Scientist: How does this 75-residue minibinder sit on its target, a DUF5678 domain-containing protein from Acidobacteriota?

Target: MASADVDRIIEEARRLPPDDKRRLREALDREEQAKVQPSDRAVDLSRELRWIEEHRSEYAGQWVAVRGDRLLSNGPNGKEVYEAARAAGDESPFVTRIEPTDDLPFGGW

Starting binder: SFSYDAEELIDLIDEQAKHFYEAGAVSRMVPALKYHIRKYERMERKNPKLAKDPDFRKVLRELKRLRKAFKKLQQ

Structure prediction before any mutation:
Amino acid sequence: MASADVDRIIEEARRLPPDDKRRLREALDREEQAKVQPSDRAVDLSRELRWIEEHRSEYAGQWVAVRGDRLLSNGPNGKEVYEAARAAGDESPFVTRIEPTDDLPFGGW
Amino acid sequence: SFSYDAEELIDLIDEQAKHFYEAGAVSRMVPALKYHIRKYERMERKNPKLAKDPDFRKVLRELKRLRKAFKKLQQ
Repeated sequence: MASADVDRIIEEARRLPPDDKRRLREALDREEQAKVQPSDRAVDLSRELRWIEEHRSEYAGQWVAVRGDRLLSNGPNGKEVYEAARAAGDESPFVTRIEPTDDLPFGGW
Repeated sequence: SFSYDAEELIDLIDEQAKHFYEAGAVSRMVPALKYHIRKYERMERKNPKLAKDPDFRKVLRELKRLRKAFKKLQQ
């Protein structure tokens, strides 16, 4: 079950000795600073969120998987949308359901 | 009431968190979690019945648990 796997990973990270935890943080910091990554230097989701707002009416009620300004997959089932985006090569796509409005997830459809 | 399949939604949330962690994308996971928490809290404010829906509470609780954990990984 994915929840049990995530819990194990998080607990392992919390239990790391102080030196290992510090080394992990330092390695992650260096990777973010040293990499030449045209699209990966962005540490937020501003491009994905802008795409979602611009297309909210078009995909209302659907799940979308987005990377930057590009739609990777969409459809009625979130797991299938997420899996399709990963199959297309994106290891960590941003996936969300576009609600018809700011109303209830189901009542507002 | 929250008729969303909470178990499927929680499994998807947890699976994304696992893949983000494994891909070294911890810094992207925090804003993704923040987005979803704000989205659901906005829905709750507009419909107070969601605050009493146990499935909605499970989803929001899982998102907040993961946000706390991923923020600690960034320290």

Colleague: Its first helix lies against the target's Trp63 and Tyr82, its second crosses the strand carrying target Phe94 and Thr96, and its fourth meets the target's N-terminal helix. Nothing here is measured; structures and binding effects alike are computed.

Scientist: Binder Tyr21 rests on target Ile9. If I introduce Tyr21 to Asn, does binding go down?

Colleague: Yes, predicted binding drops sharply. Asn21 finds no lasting partner, and the binder shifts. A short polar side chain probably cannot cover that hydrophobic spot.

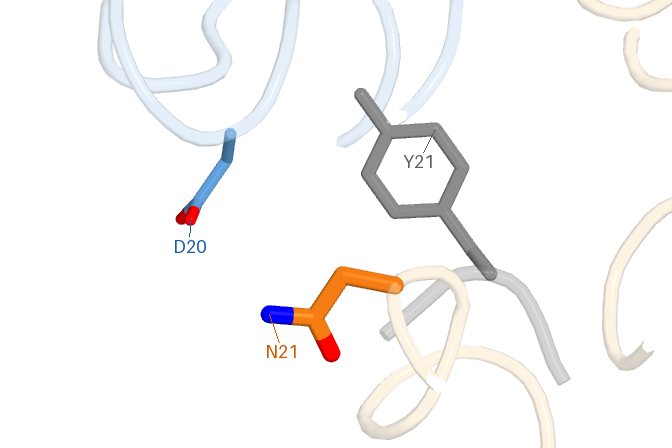
Tyr21 to Asn near target Asp20, with the old side chain gray, the new one orange and the target blue. Each close-up shows one of several predicted models, with close polar atoms joined by dashes; only those that persist from model to model count as bonds in the text.

Scientist: Binder Lys18 pairs with target Asp5, while binder Lys39 bonds to the target's Thr96, Arg97 backbone and Glu99. Which way does affinity move with Lys18 to Phe plus Lys39 to Leu?

Colleague: Steeply downward, in the prediction. Phe18 has no stable contact, and Leu39 touches target Gly107 instead. Losing the salt bridges may matter, though this mutant cannot separate the substitutions.

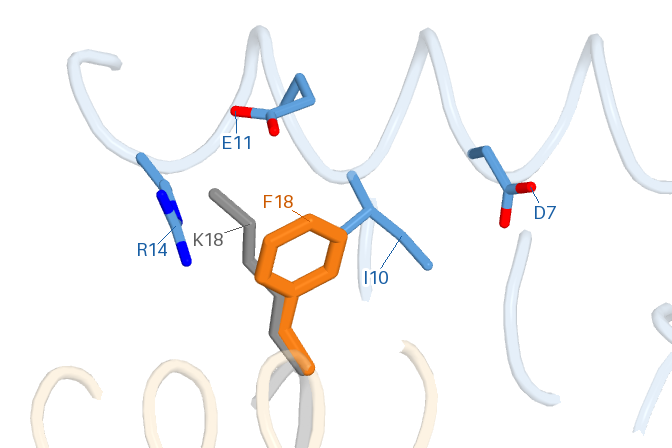
Lys18 to Phe, with target Asp7, Ile10, Glu11 and Arg14.

Scientist: Binder Leu12 sits against target Trp63, Gly78 and Tyr82, and binder Lys46 grazes target Asp102. Predict the effect of Leu12 to Val with Lys46 to Arg.

Colleague: Affinity likely falls a long way. Val12 trades target Tyr82 for Val95, and Arg46 only brushes target Leu104. Valine is shorter and less suited to a helix, which may contribute.

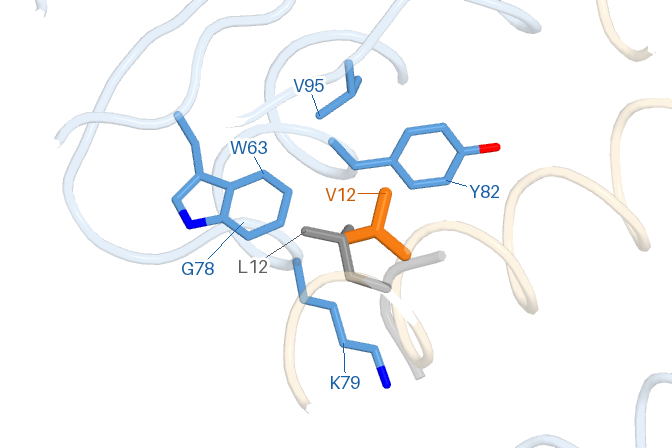
Leu12 to Val, with target Trp63, Gly78, Tyr82 and Val95.

Scientist: Binder Tyr35 lies on target Leu49, Phe94 and Thr96. If I combine Tyr35 to Phe with Leu12 to Ile, does binding go down?

Colleague: Yes, it is predicted to drop. Ile12 keeps leucine's partners and adds target Lys79 and Val95, but Phe35 loses target Thr96 and the binder moves. Either the altered branching or the missing hydroxyl could be responsible.

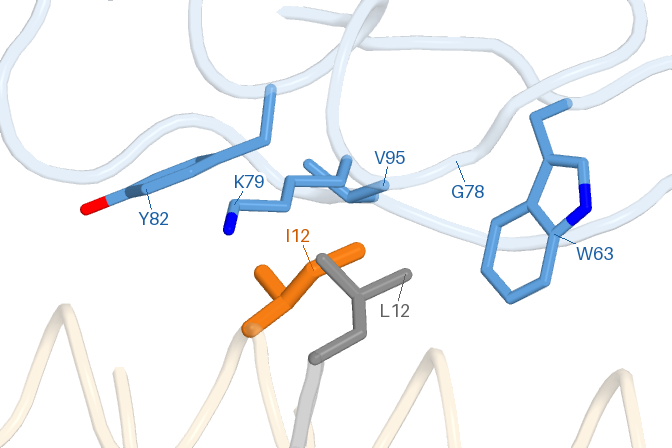
Leu12 to Ile, with target Trp63, Gly78, Lys79, Tyr82 and Val95.

Scientist: Binder Phe2, in the opening loop, has no regular target partner. Where does affinity go with Phe2 to Gln?

Colleague: Downward, as modelled. Gln2 has no partner either, but binder Tyr4 comes off target Trp63 and Arg97. The effect may be indirect, through the placement of the loop.

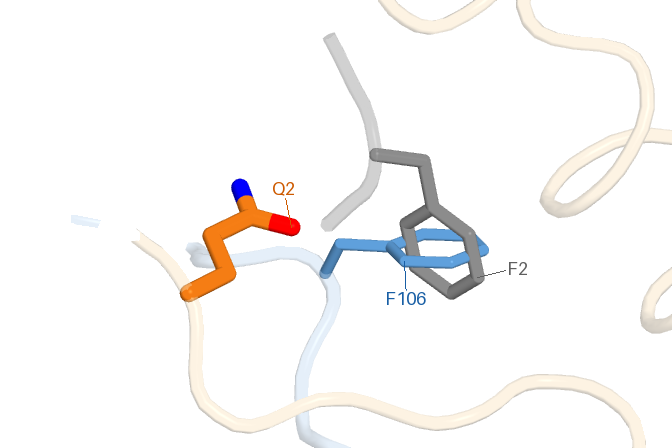
Phe2 to Gln, with target Phe106.

Scientist: Back at the binder leucine beside target Trp63, Gly78 and Tyr82, what do you predict for Leu12 to Pro?

Colleague: Affinity likely plunges. Pro12 loses target Tyr82, and binder Glu15 loses its salt bridge to target Lys79. Proline probably distorts the helix as well as lacking leucine's reach.

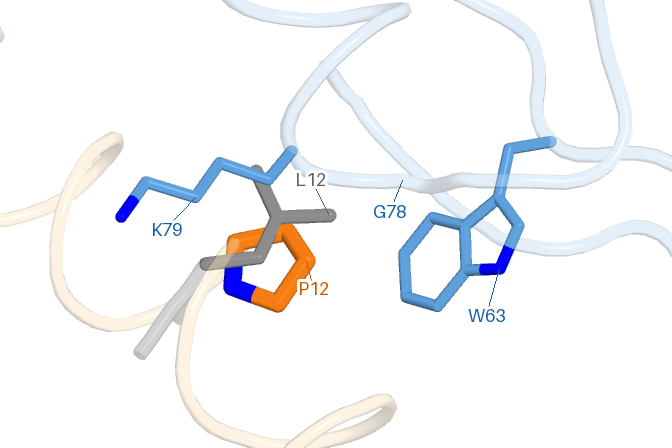
Leu12 to Pro, with target Trp63, Gly78 and Lys79.

Scientist: Binder Tyr21 touches target Ile9, whereas binder Leu50, in the third helix, has no settled contact. Does Tyr21 to Met with Leu50 to Arg lower binding?

Colleague: Yes, computed binding weakens. Met21 still meets target Ile9, Arg50 stays unengaged, and binder Tyr4 loses its contacts. The site may prefer an aromatic ring, or arginine may unsettle the binder itself.

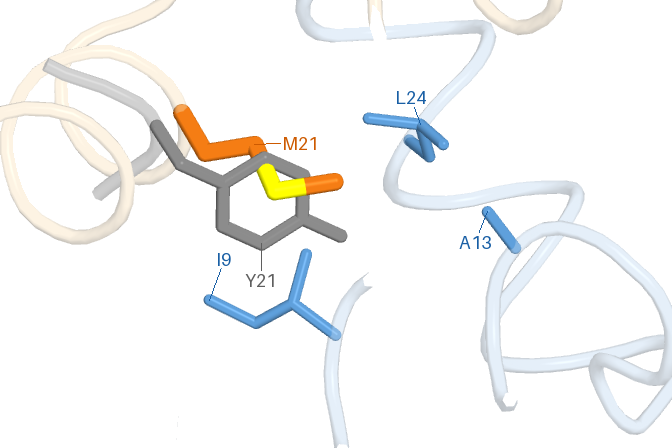
Tyr21 to Met, with target Ile9, Ala13 and Leu24.

Scientist: Which way does affinity move with Lys39 to Leu alone, replacing the lysine that bonds to target Thr96, Arg97 and Glu99?

Colleague: Downward, by prediction. Leu39 holds nothing consistently, and the binder's first helix picks up target Trp109 as it shifts. In this parent sequence, the new packing apparently fails to repay the lost polar bonds.

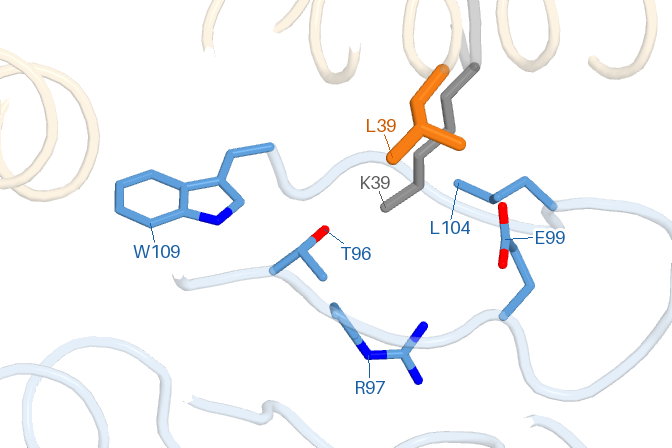
Lys39 to Leu, with target Thr96, Arg97, Glu99 and Trp109.

Scientist: Binder Gln16 leans on target Tyr82; binder His19 hydrogen-bonds to that tyrosine and touches target Arg86. Predict the effect of Gln16 to Ile with His19 to Leu.

Colleague: A large drop is expected. Both new residues touch target Tyr82, and Ile16 adds target Trp109, but the hydrogen bond is gone and binder Leu12 leaves the tyrosine. This patch may need a polar partner.

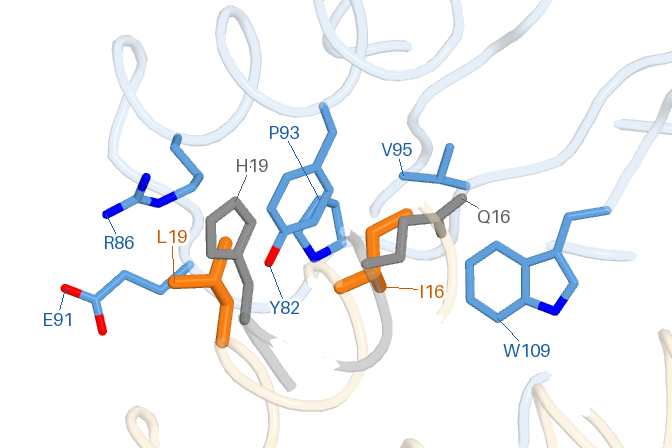
His19 to Leu and Gln16 to Ile, with target Tyr82, Arg86 and Trp109.

Scientist: If I instead introduce His19 to Asn, plus Ser3 to Leu at a loop position without a firm target contact, does binding go down?

Colleague: Yes, predicted binding falls. Asn19 keeps histidine's interactions with target Tyr82 and Arg86, and Leu3 remains free, so local contacts don't explain it. Elsewhere, packing on target Thr96 and Arg97 loosens.

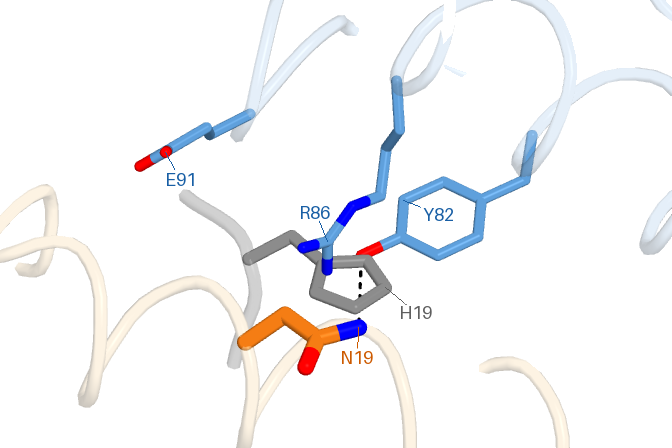
His19 to Asn, with target Tyr82, Arg86 and Glu91.

Scientist: Binder Tyr4 rests on target Trp63 and Arg97, and binder Ala32 on target Phe94. Where does affinity go with Tyr4 to His and Ala32 to Phe?

Colleague: Far downward, as computed. His4 disengages, while Phe32 still meets target Phe94 with the binder repositioned. Lost loop packing and crowding where alanine fitted are both plausible causes.

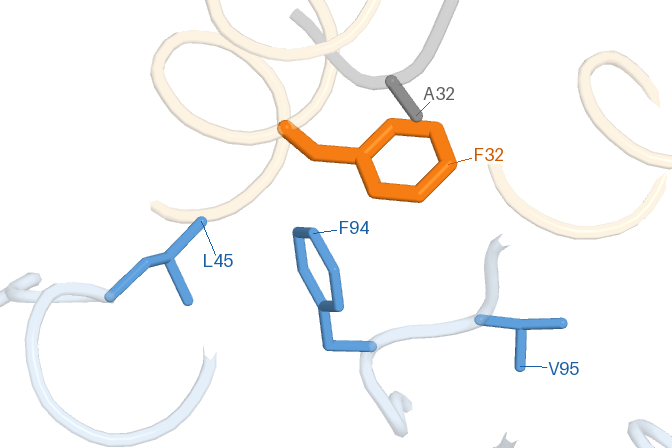
Ala32 to Phe, with target Leu45, Phe94 and Val95.

Scientist: Binder Glu15 pairs with target Lys79 and touches target Tyr82, close to the target's negative Glu83. Binder His19 meets target Tyr82 and Arg86. Predict the effect of Glu15 to Met with His19 to Asp.

Colleague: Affinity likely rises, and this mutant replaces the starting design as the parent sequence. Met15 lies against target Lys79 and Tyr82. Asp19 keeps the hydrogen bond to that tyrosine and adds a salt bridge to target Arg86. Relieved repulsion and the new charge pair could each help, but neither is isolated.

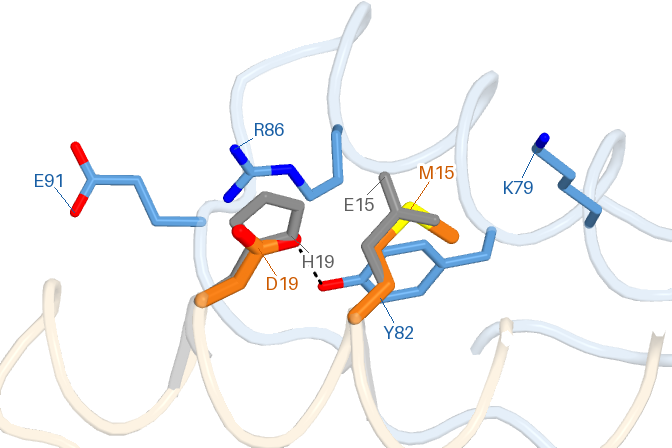
His19 to Asp and Glu15 to Met, with target Lys79, Tyr82 and Arg86.

Scientist: Binder Phe20 touches target Ser92, and binder Lys39 still holds target Thr96, Arg97 and Glu99. Does Phe20 to Leu with Lys39 to His lower binding?

Colleague: Yes, greatly, in the prediction. This mutant cannot be placed reliably on the target, so there are no trustworthy contacts to explain why.

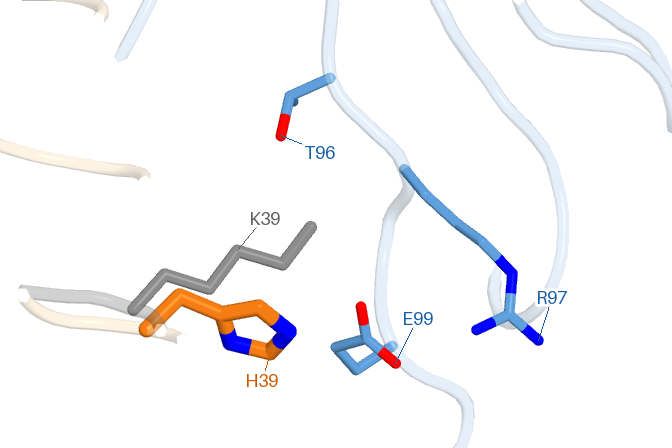
Lys39 to His, overlaid on the parent sequence's pose, with target Thr96, Arg97 and Glu99.

Scientist: Binder Leu73, in the fourth helix, has no persistent target contact. Which way does affinity move with Leu73 to Asn?

Colleague: Downward, as modelled. Asn73 is also unengaged, so direct contacts offer no explanation. Asparagine favors helices less than leucine does and might fray this end.

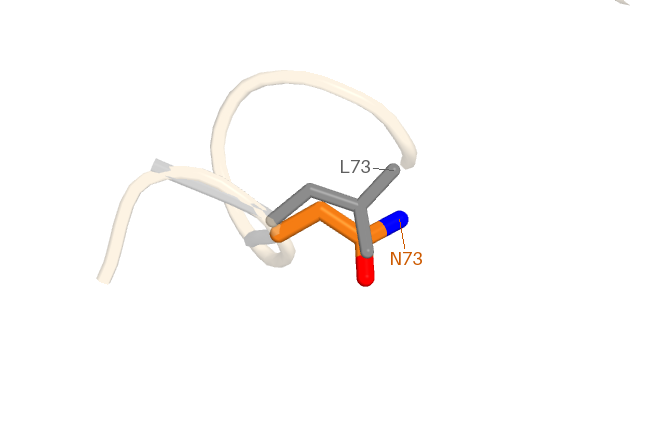
Leu73 to Asn, with no target residue near enough to show.

Scientist: Binder Ala25, in the loop after the first helix, just skims target Ser92. What do you predict for Ala25 to Trp?

Colleague: Affinity likely drops steeply. Trp25 reaches target Arg67, but the binder shifts. Perhaps accommodating the large ring costs more than that contact returns.

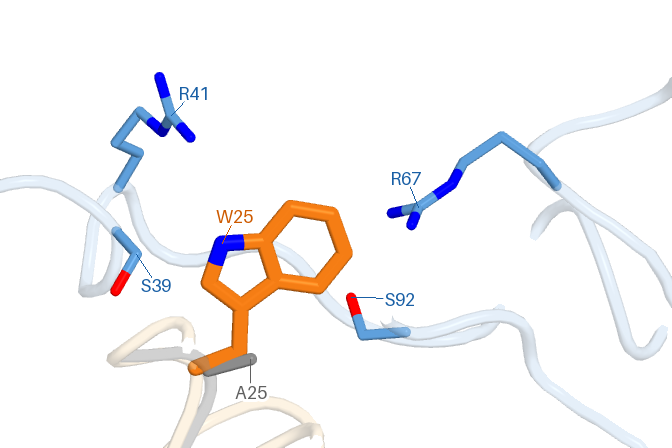
Ala25 to Trp, with target Ser39, Arg41, Arg67 and Ser92.

Scientist: If I introduce Lys39 to Leu into the parent sequence carrying Met15 and Asp19, replacing the partner of target Thr96, Arg97 and Glu99, does binding go down?

Colleague: No, predicted binding holds about steady, and the parent sequence keeps its lysine. Leu39 again has no lasting partner, and binder His36 loses some hold on the target strand. The contacts don't explain this tolerance; the lysine's value seems to depend on the surrounding sequence.

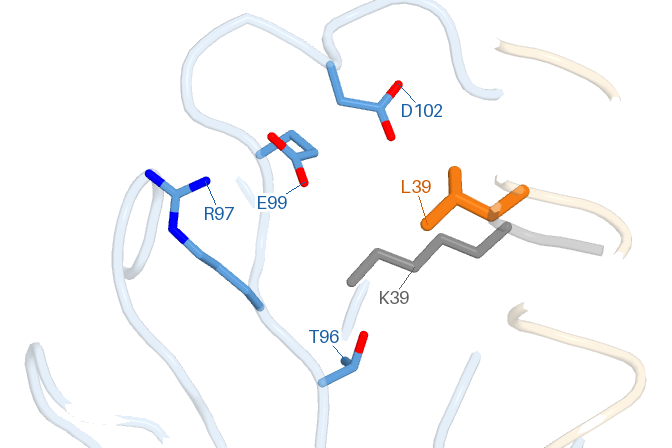
Lys39 to Leu, with target Thr96, Arg97, Glu99 and Asp102.

Scientist: Binder Glu62, in the fourth helix, has no stable target partner. Where does affinity go with Glu62 to Arg?

Colleague: Upward, by prediction, so the substitution is kept. Arg62 forms a salt bridge with target Asp7, and the binder resettles with its Asp14 and Lys18 against target Ala2. Reversing the charge probably suits this acidic stretch of the target's helix.

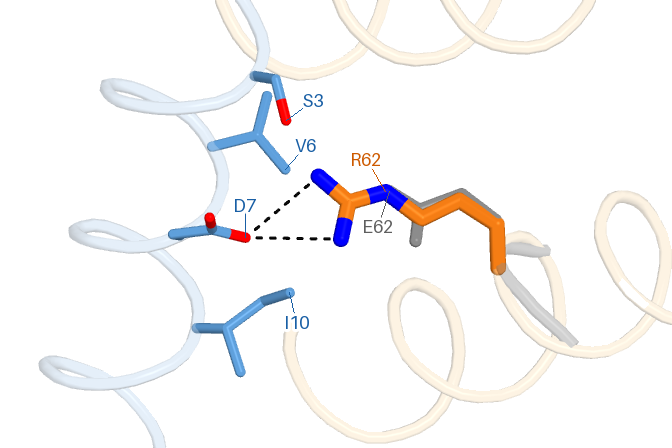
Glu62 to Arg, with target Ser3, Val6, Asp7 and Ile10.

Scientist: Which design comes out best overall?

Colleague: The one carrying Glu15 to Met, His19 to Asp and Glu62 to Arg. It is predicted to bind far better than the start, with a confidently modelled interface.

Final binder: SFSYDAEELIDLIDMQAKDFYEAGAVSRMVPALKYHIRKYERMERKNPKLAKDPDFRKVLRRLKRLRKAFKKLQQ

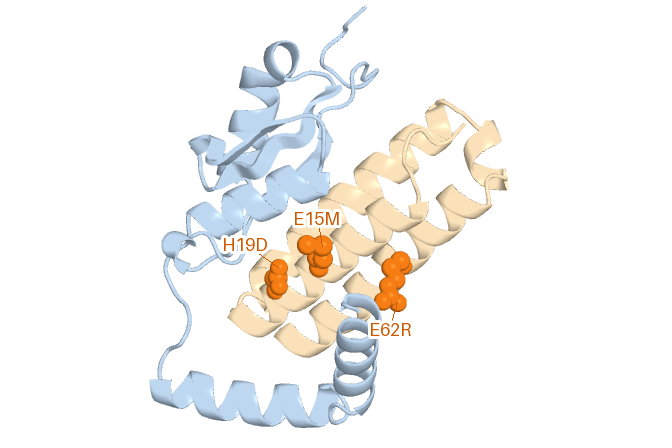
The final complex, with the target pale blue, the binder pale orange, and binder Met15, Asp19 and Arg62 as orange spheres.

Scientist: So what does this target want from a binder?

Colleague: The predictions favor close hydrophobic packing bordered by matched charges. Around target Trp63 and Tyr82, that means leucine at binder position 12, with methionine at 15 and aspartate at 19 taken together, the aspartate pairing with target Arg86. Along the target's N-terminal helix, they favor binder Tyr21 on target Ile9 and a positive side chain at binder position 62 facing target Asp7. Binder Leu66, Phe70 and Leu73 also line that helix in the final design.

Across the target's Phe94 and Thr96, the best design retains the binder's small Ala32 and aromatic Tyr35 and His36, although their separate contributions are untested. Binder Lys39 appears useful in one background and dispensable in another.

The predictions disfavor proline at binder position 12, asparagine at 21 or 73, a bulky ring at 25, and making 16 and 19 hydrophobic together. They also favor leaving the opening loop intact, including binder Phe2: a residue can matter even without a lasting target contact.